Interviewer: What is the target, and where does the binder sit on it?

Designer: It is a DUF4258 domain-containing protein from Cyanophyceae. The site spans several strands, a neighbouring helical stretch and the surrounding loops. All structures and binding outcomes here are computed, with no affinity measurements behind them.

Interviewer: The target sequence is: MTQHLSDYQNRSIRLSKERLAHILEHPEMVELASQIAKVLQEPQVVRQSSSDRRVQLYYCYYEQSMVGAKWLCVVVKHLPDDALIITAYLTDKIKQGVDLWQNQ

The starting design, a 79-residue minibinder, is: MSKELKKLRKKYKKLKEKIEKEAKKIKAKKEKEELELLAEVLEVMAEEDIFEGGSPDYLKKLLKMIKKEFDEIIKKAKQ

The two are predicted to dock like this:
């Protein structure tokens, strides 16, 4: 059964059971899975993938995850008639990334 | 990128290609669309920015789950 979530631009983004199961395979994501909706609605950073312009990376920083201070990244692919969550994970990488507000 | 991650990224790309080939053979519309989506998951995960953000252990487990999902879709398509 697929969930439909909204992002910060009010786009409908779907999350399938299969994708959620993949995300939850990582134990540190179990406590943060409920935050996926918030990351989509109130991202601190949104970055366009350099490899695929249809892919956007939504980030929020979490200081007290199970593994310490990390960015939660939600990966979304936008298609003409659809948008879907591909995966979500914790990372240090965005600390060195480009601010999408500046669209760099 | 570490040597381990480069090898794992190649495995993602190889599985994506295999899934795409099998999807072309499938006439069952639902299973074909499921395979095409699964290949898109692998394509996105193999992107350099996203792949380097994931741990090797997580990426190995995810690859195993995707292979299992692929096999199950193929089974359904042949029923």
């Amino acid at each position: 059964m697929t969930q439909h979530l909204s992002d910060y631009q009010n786009r409908s983004i779907r999350l399938s059971k299969e994708r959620l199961a993949h995300i939850l395979e990582h134990p540190e994501m179990v406590e943060l899975a409920s935050q996926i909706a918030k990351v989509l609605q109130e991202p601190q950073v949104v970055r366009q993938s350099s490899s695929d312009r249809r892919v956007q990376l939504y980030y929020c920083y979490y200081e007290q995850s199970m593994v310490g201070a990390k960015w939660l990244c939600v990966v979304v692919k936008h298609l003409p008639d659809d948008a879907l969550i591909i995966t979500a994970y914790l990372t240090d990488k965005i600390k060195q990334g480009v601010d999408l507000w500046q669209n760099q | 990128m570490s040597k381990e991650l480069k090898k794992l990224r190649k495995k993602y790309k190889k599985l994506k290609e295999k899934i795409e080939k099998e999807a072309k053979k499938i006439k069952a519309k639902k299973e074909k669309e499921e395979l095409e989506l699964l290949a898109e998951v692998l394509e996105v995960m193999a992107e350099e920015d996203i792949f380097e953000g994931g741990s090797p252990d997580y990426l190995k487990k995810l690859l195993k789950m995707i292979k299992k999902e692929f096999d199950e879709i193929i089974k359904k398509a042949k029923q």

How do they meet?

Designer: The binder's second helix lays L37, V41 and V44 against a patch including target V55, L84 and I86. Its third helix reaches target Y89, and its fourth runs along target H22, E25 and H26. Each replacement is made in the best binder so far, called the parent sequence.

Interviewer: Consider V to R at position 44 with E to K at position 69. Does that raise, lower or preserve predicted binding?

Designer: It lowers it sharply. In the parent sequence, V44 rests against target V55 and I86, while E69 forms a salt bridge with target R19 and a hydrogen bond with target H22. This design cannot be placed reliably, so its contacts are unknown. A charge on the hydrophobic patch or a lysine facing arginine could each be responsible.

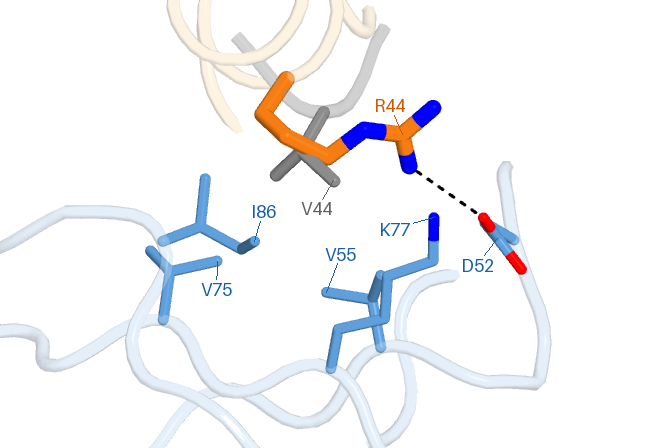
V to R at position 44, with the old side chain gray, the new one orange, and target D52, V55, V75, K77 and I86 blue. Throughout, dashed lines are the polar contacts of just the one model drawn; only those that persist from model to model count as bonds in the text.

Interviewer: What is your verdict on I to Y at position 50 with K to Y at position 61: help, hindrance or neither?

Designer: A predicted hindrance. Binder I50 touches target V75 and Y89; the tyrosine keeps Y89 but trades V75 for a hydrogen bond to T91. Position 61 moves from target E25 to H26. The binder shifts, and its L62 and M65 leave target H22. The larger rings may be hard to accommodate, though their effects cannot be separated.

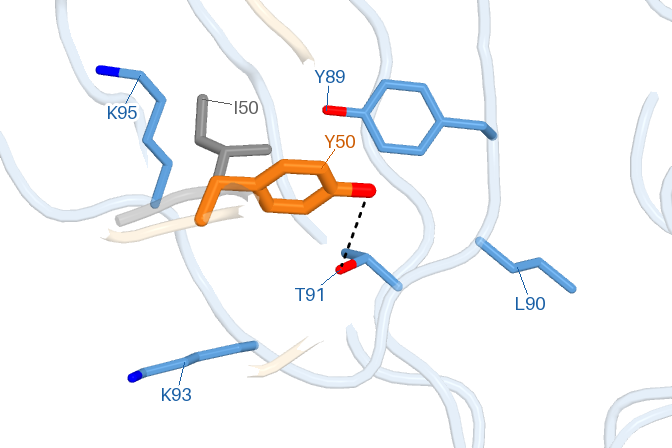
I to Y at position 50 near target Y89 and T91, with the old binder overlaid on the new pose.

Interviewer: Where does E to Q at position 52 land relative to the parent sequence?

Designer: On par in the predictions, so the parent sequence stays. Neither side chain holds a steady contact with the target, which probably explains why removing the charge matters little. Binder Y58 and I66 pick up contacts with target H22, without evident benefit.

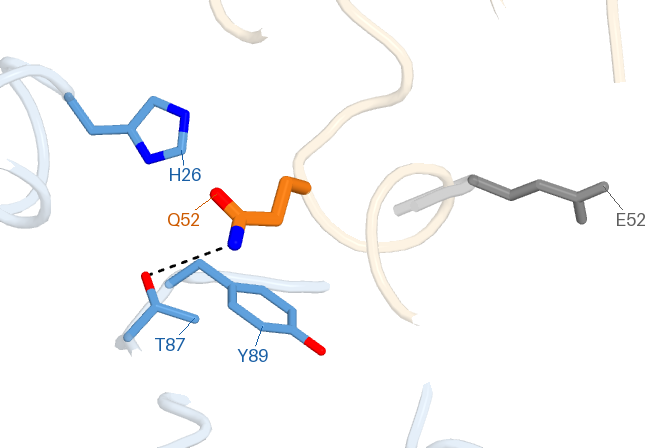
E to Q at position 52, overlaid in the new pose, with target H26, T87 and Y89.

Interviewer: Suppose I'm deciding whether to order M to I at position 65. Is it expected to bind better or worse?

Designer: Better, and this design becomes the parent sequence. Methionine touches target A21, H22 and E25, whereas isoleucine lies against E25 and H26. The binder repositions, bringing its V41 onto target T87 and its E40 against target D52, while its L62 leaves target H22. The shorter, branched side chain may let the helices settle more favorably.

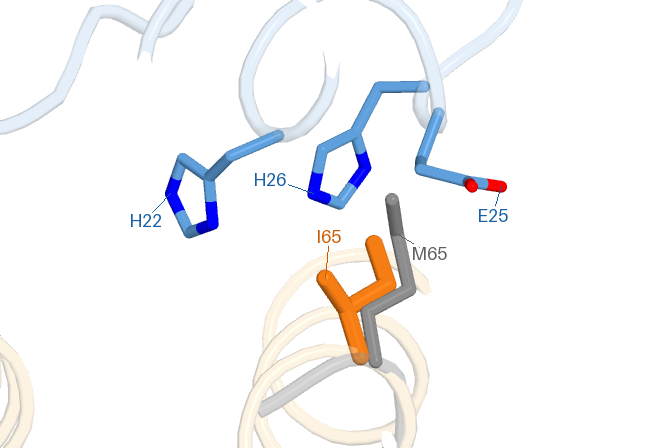
M to I at position 65, overlaid in the new pose, beside target H22, E25 and H26.

Interviewer: Take M to F at position 45 with I to T at position 65. Does predicted binding rise, fall or hold?

Designer: It falls. Position 45 moves from target Y89, its partner in this parent sequence, to I86 and T87. Position 65 gives up target E25 and H26 for H22, and the shifted binder loses the contact between its V41 and target T87. Either the rigid ring or the smaller, more polar threonine could disturb the fit.

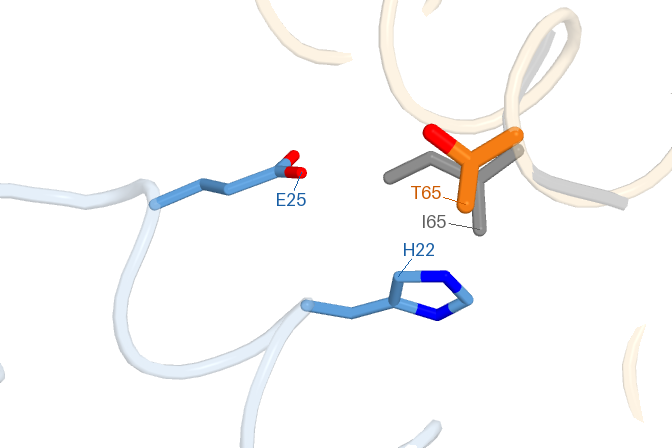
I to T at position 65, overlaid in the new pose, near target H22 and E25.

Interviewer: Is Y to H at position 58 a help, a hindrance or neither?

Designer: A major hindrance to predicted binding. Tyrosine touches both target H26 and Y89, linking the helical and strand portions of the site. Histidine hydrogen-bonds to H26 but loses Y89, and the binder moves. Losing that link may be costly in this parent sequence.

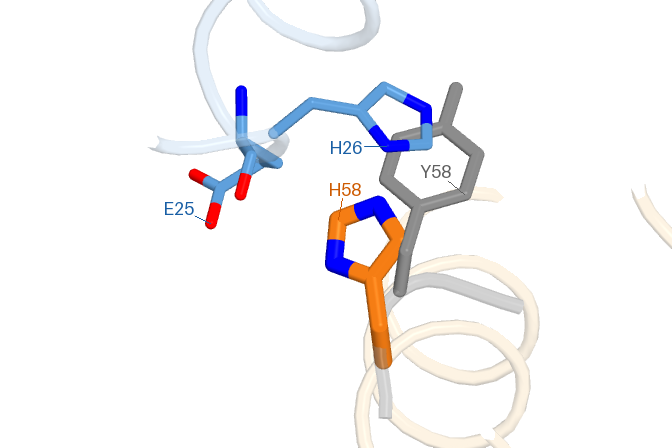
Y to H at position 58, overlaid in the new pose, beside target E25 and H26.

Interviewer: Where does the design with K to Q at position 68 land?

Designer: Far below the parent sequence, as modelled. Lysine forms a salt bridge with target E25, while neutral glutamine finds no lasting partner. Binder V41 also loses target T87, and binder E47 stops packing against target S49. The charge pair plausibly helps hold the wider interface in place.

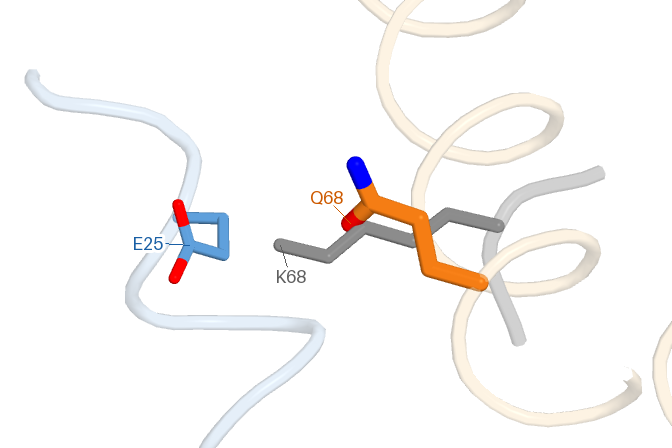
K to Q at position 68, with target E25.

Interviewer: If I order E to V at position 43, should I expect better or worse binding?

Designer: Much worse, by prediction. Glutamate rests against target S51, which valine only grazes. Nearby, binder E47 loses its packing with target S49 and its hydrogen bonds to target S50. A short hydrophobic side chain seems poorly suited to this polar, serine-rich loop.

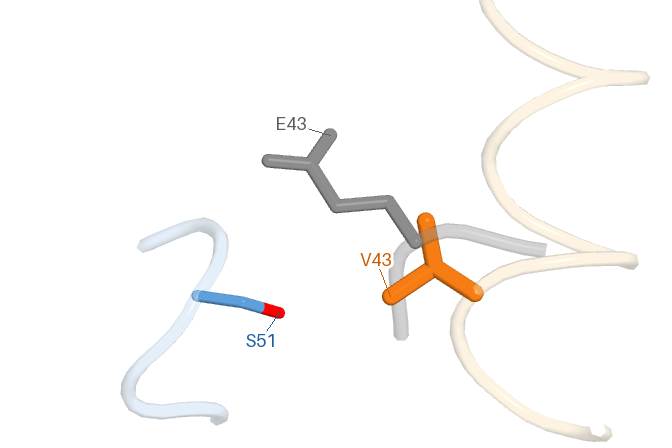
E to V at position 43, next to target S51.

Interviewer: Consider D to N at position 49. Does it raise, lower or preserve computed binding?

Designer: It lowers it greatly. Aspartate makes a salt bridge with target K95 and a hydrogen bond to the backbone of target Q96. Asparagine makes neither, merely lying against target K93 and K95. Since the two side chains are nearly the same size, the missing charge is the likely cause.

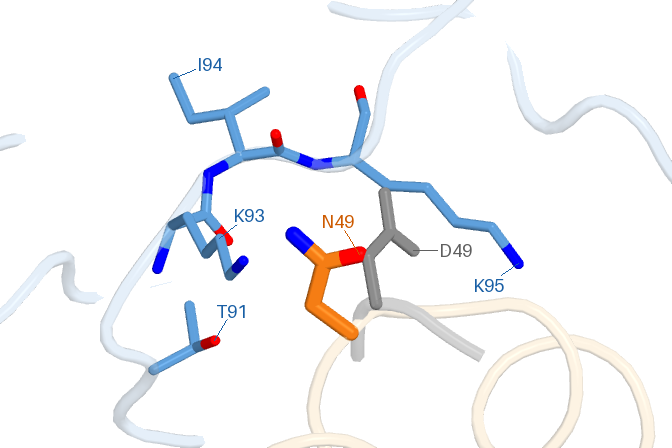
D to N at position 49, overlaid in the new pose, near target K93 and K95.

Interviewer: Your verdict on M to L at position 45?

Designer: A predicted help, and it is carried forward. Both side chains touch target Y89, so the visible differences lie elsewhere. The backbone of binder E47 gains a hydrogen bond to target K95, and binder E48 engages target R47 and S49, although some other loop contacts disappear. Leucine is less flexible than methionine and may seat the helix better.

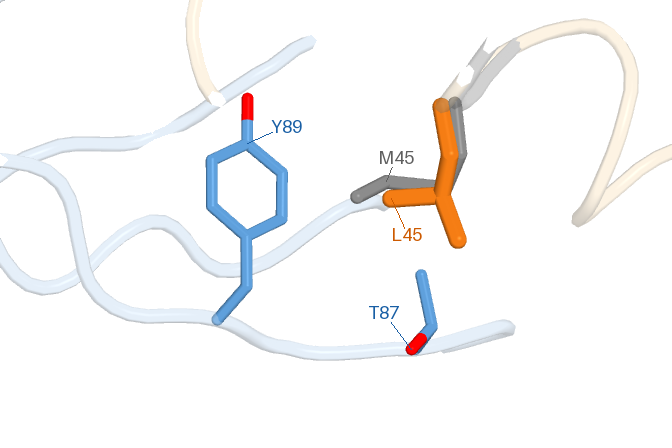
M to L at position 45, beside target T87 and Y89.

Interviewer: Where does I to V at position 50 stand against that new parent sequence?

Designer: Far below it in predicted binding. Both residues touch target Y89, and the contacts don't explain so large a drop. Valine is one carbon smaller and may simply fill the space less well.

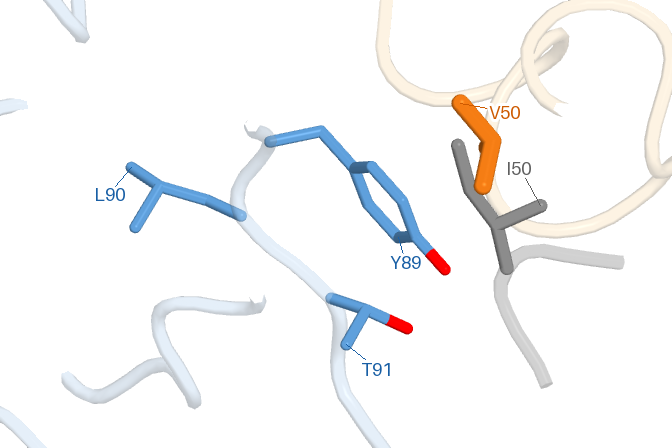
I to V at position 50, with target Y89, L90 and T91.

Interviewer: Say I'm weighing an order for E to A at position 40. Better or worse?

Designer: Worse; modelled binding drops steeply. Glutamate sits near the like charge of target D52, but also forms a salt bridge with target K77. Alanine keeps no stable contact, and as the binder shifts, its L37, V41 and L45 lose target I86, T87 and Y89, respectively. The salt bridge appears to outweigh the repulsion.

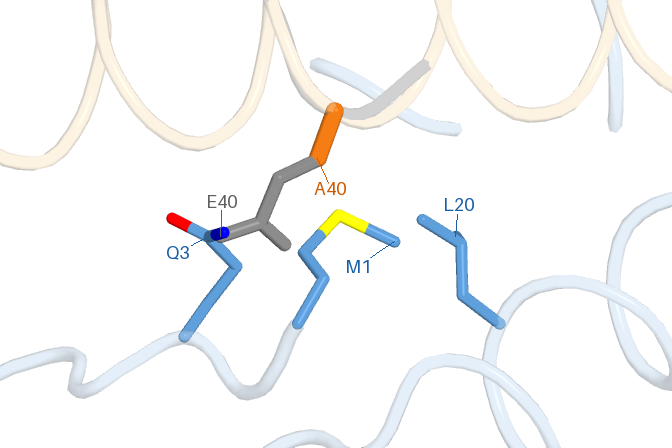
E to A at position 40, overlaid in the new pose, with target M1, Q3 and L20.

Interviewer: Consider Y to H at position 58 again, now with L45 present. Does predicted binding rise, fall or hold?

Designer: It falls a long way. Here tyrosine touches target H26, E28, Y89 and L90, and hydrogen-bonds to the L90 backbone. Histidine retains only H26, and the binder shifts. The smaller ring apparently cannot support the same arrangement.

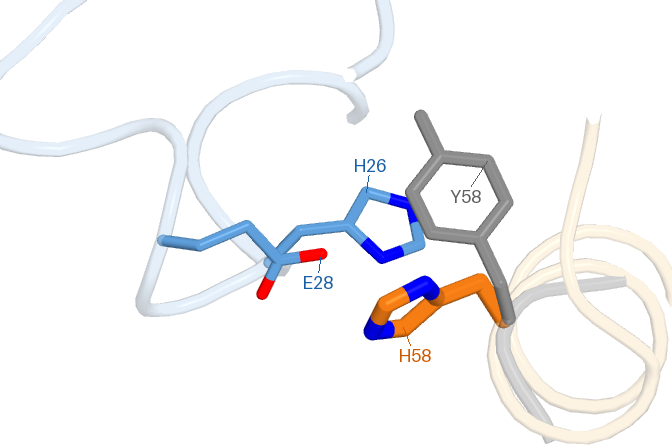
Y to H at position 58, overlaid in the new pose, near target H26 and E28.

Interviewer: Help, hindrance or neither: I to M at position 50 with Y to W at position 58?

Designer: A severe hindrance, according to the prediction. Methionine keeps isoleucine's contact with target Y89. Tryptophan holds target H26 but loses E28, Y89 and L90, and the binder moves. A larger ring does not guarantee more contact, though neither replacement can take the blame alone.

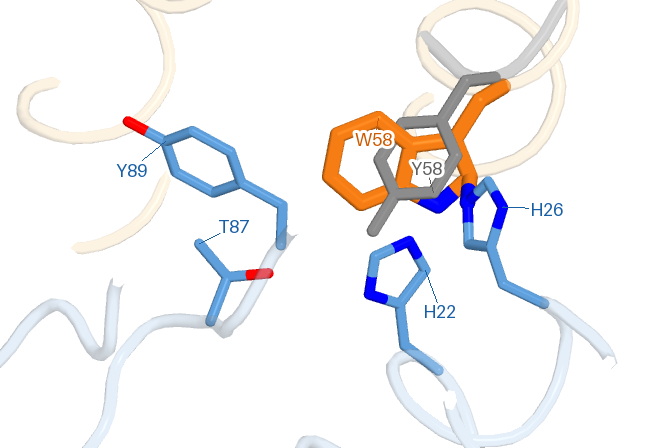
Y to W at position 58, overlaid in the new pose, with target H22, H26, T87 and Y89.

Interviewer: Where does G to V at position 54 with L to E at position 62 land?

Designer: Above the parent sequence in predicted binding, so both are kept. Glycine only brushes target T91, whereas valine settles against target Y89. Leucine hardly reaches target H22 and H26, whereas glutamate hydrogen-bonds to both. Hydrophobic cover suits an aromatic ring and a carboxylate suits histidines, so either or both may contribute.

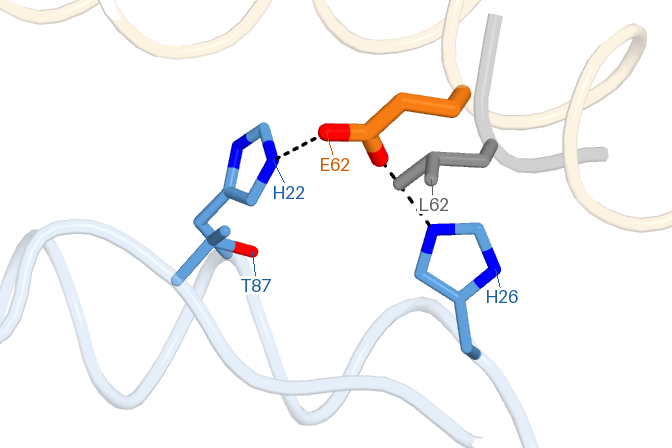
L to E at position 62, beside target H22, H26 and T87.

Interviewer: Would ordering E to A at position 69 get me better or worse predicted binding?

Designer: Neither; it's about the same, and the parent sequence stays. Alanine gives up the salt bridge to target R19 and the hydrogen bond to target H22, but also removes a negative charge near target E25. Those effects may cancel, or the contacts may be worth little.

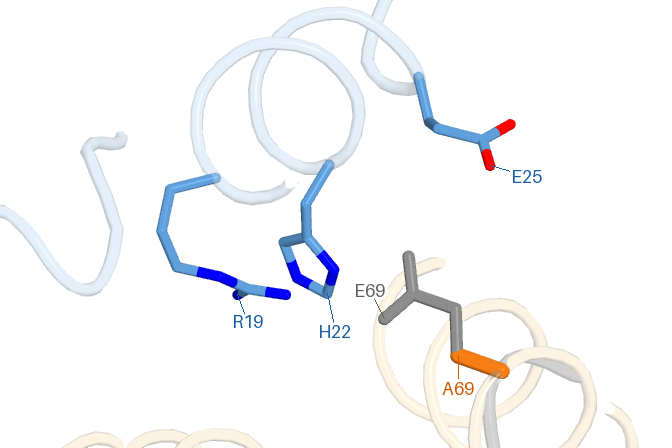
E to A at position 69, with target R19, H22 and E25.

Interviewer: Take Y to S at position 58. Does it raise, lower or preserve expected binding?

Designer: It preserves it, and the parent sequence is retained. Serine trades tyrosine's packing against target H26 and Y89 for a hydrogen bond to target E28. So a ring is not essential here. That new bond may compensate, or binder V54 and E62 may now cover Y89 and H26 well enough. The histidine and tryptophan designs have different parent sequences, which limits the comparison.

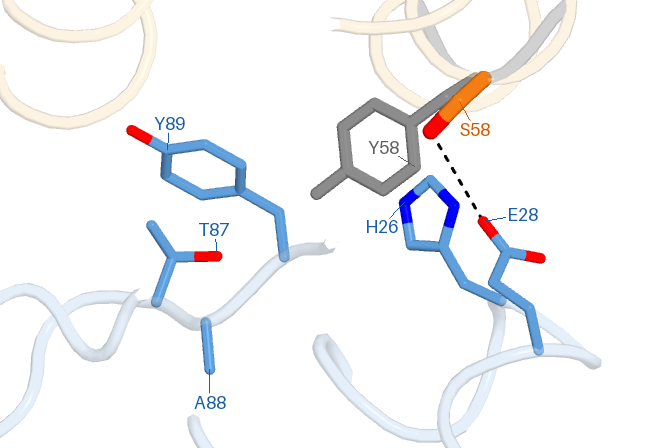
Y to S at position 58, near target H26, E28 and Y89.

Interviewer: Which design is best overall?

Designer: The one combining M to L at position 45, G to V at position 54, L to E at position 62 and M to I at position 65. It is predicted to bind far better than the start, with a confidently modelled interface.

Its sequence is: MSKELKKLRKKYKKLKEKIEKEAKKIKAKKEKEELELLAEVLEVLAEEDIFEGVSPDYLKKELKIIKKEFDEIIKKAKQ

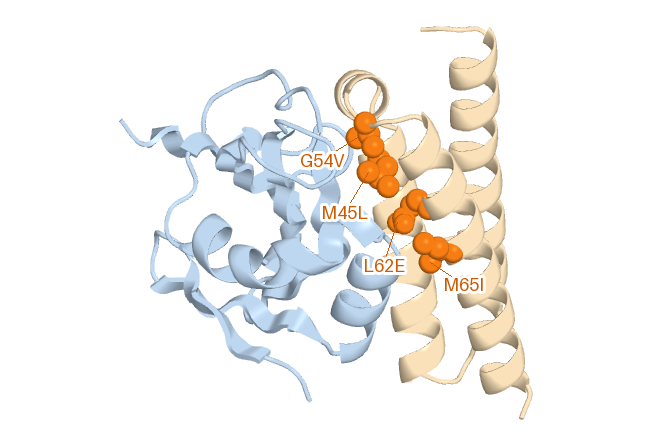
The final complex, with the target pale blue, the binder pale orange and side chains that differ from the start as orange spheres.

Interviewer: So what does this target want from a binder?

Designer: The predictions favor closely fitted hydrophobic side chains over the strands: binder L37 and V41 against target L84, I86 and T87, and binder L45, I50 and V54 around target Y89. Around that patch they favor acidic residues, with binder E40 pairing with target K77, binder D49 with target K95, and binder E43 and E47 meeting the serine loop. Along the target's helical stretch, they favor isoleucine at binder position 65, lysine at 68 and, judged only together with V54, glutamate at 62 facing the histidines.

In the best design, position 69 tolerates alanine and 58 tolerates serine, although histidine at 58 fares badly in earlier parent sequences. The predictions argue against removing the charges at 40, 43, 49 or 68, or shortening I50. Less certainly, since these replacements come paired with others, they disfavor arginine at 44 and bulkier rings at 45, 50, 58 or 61.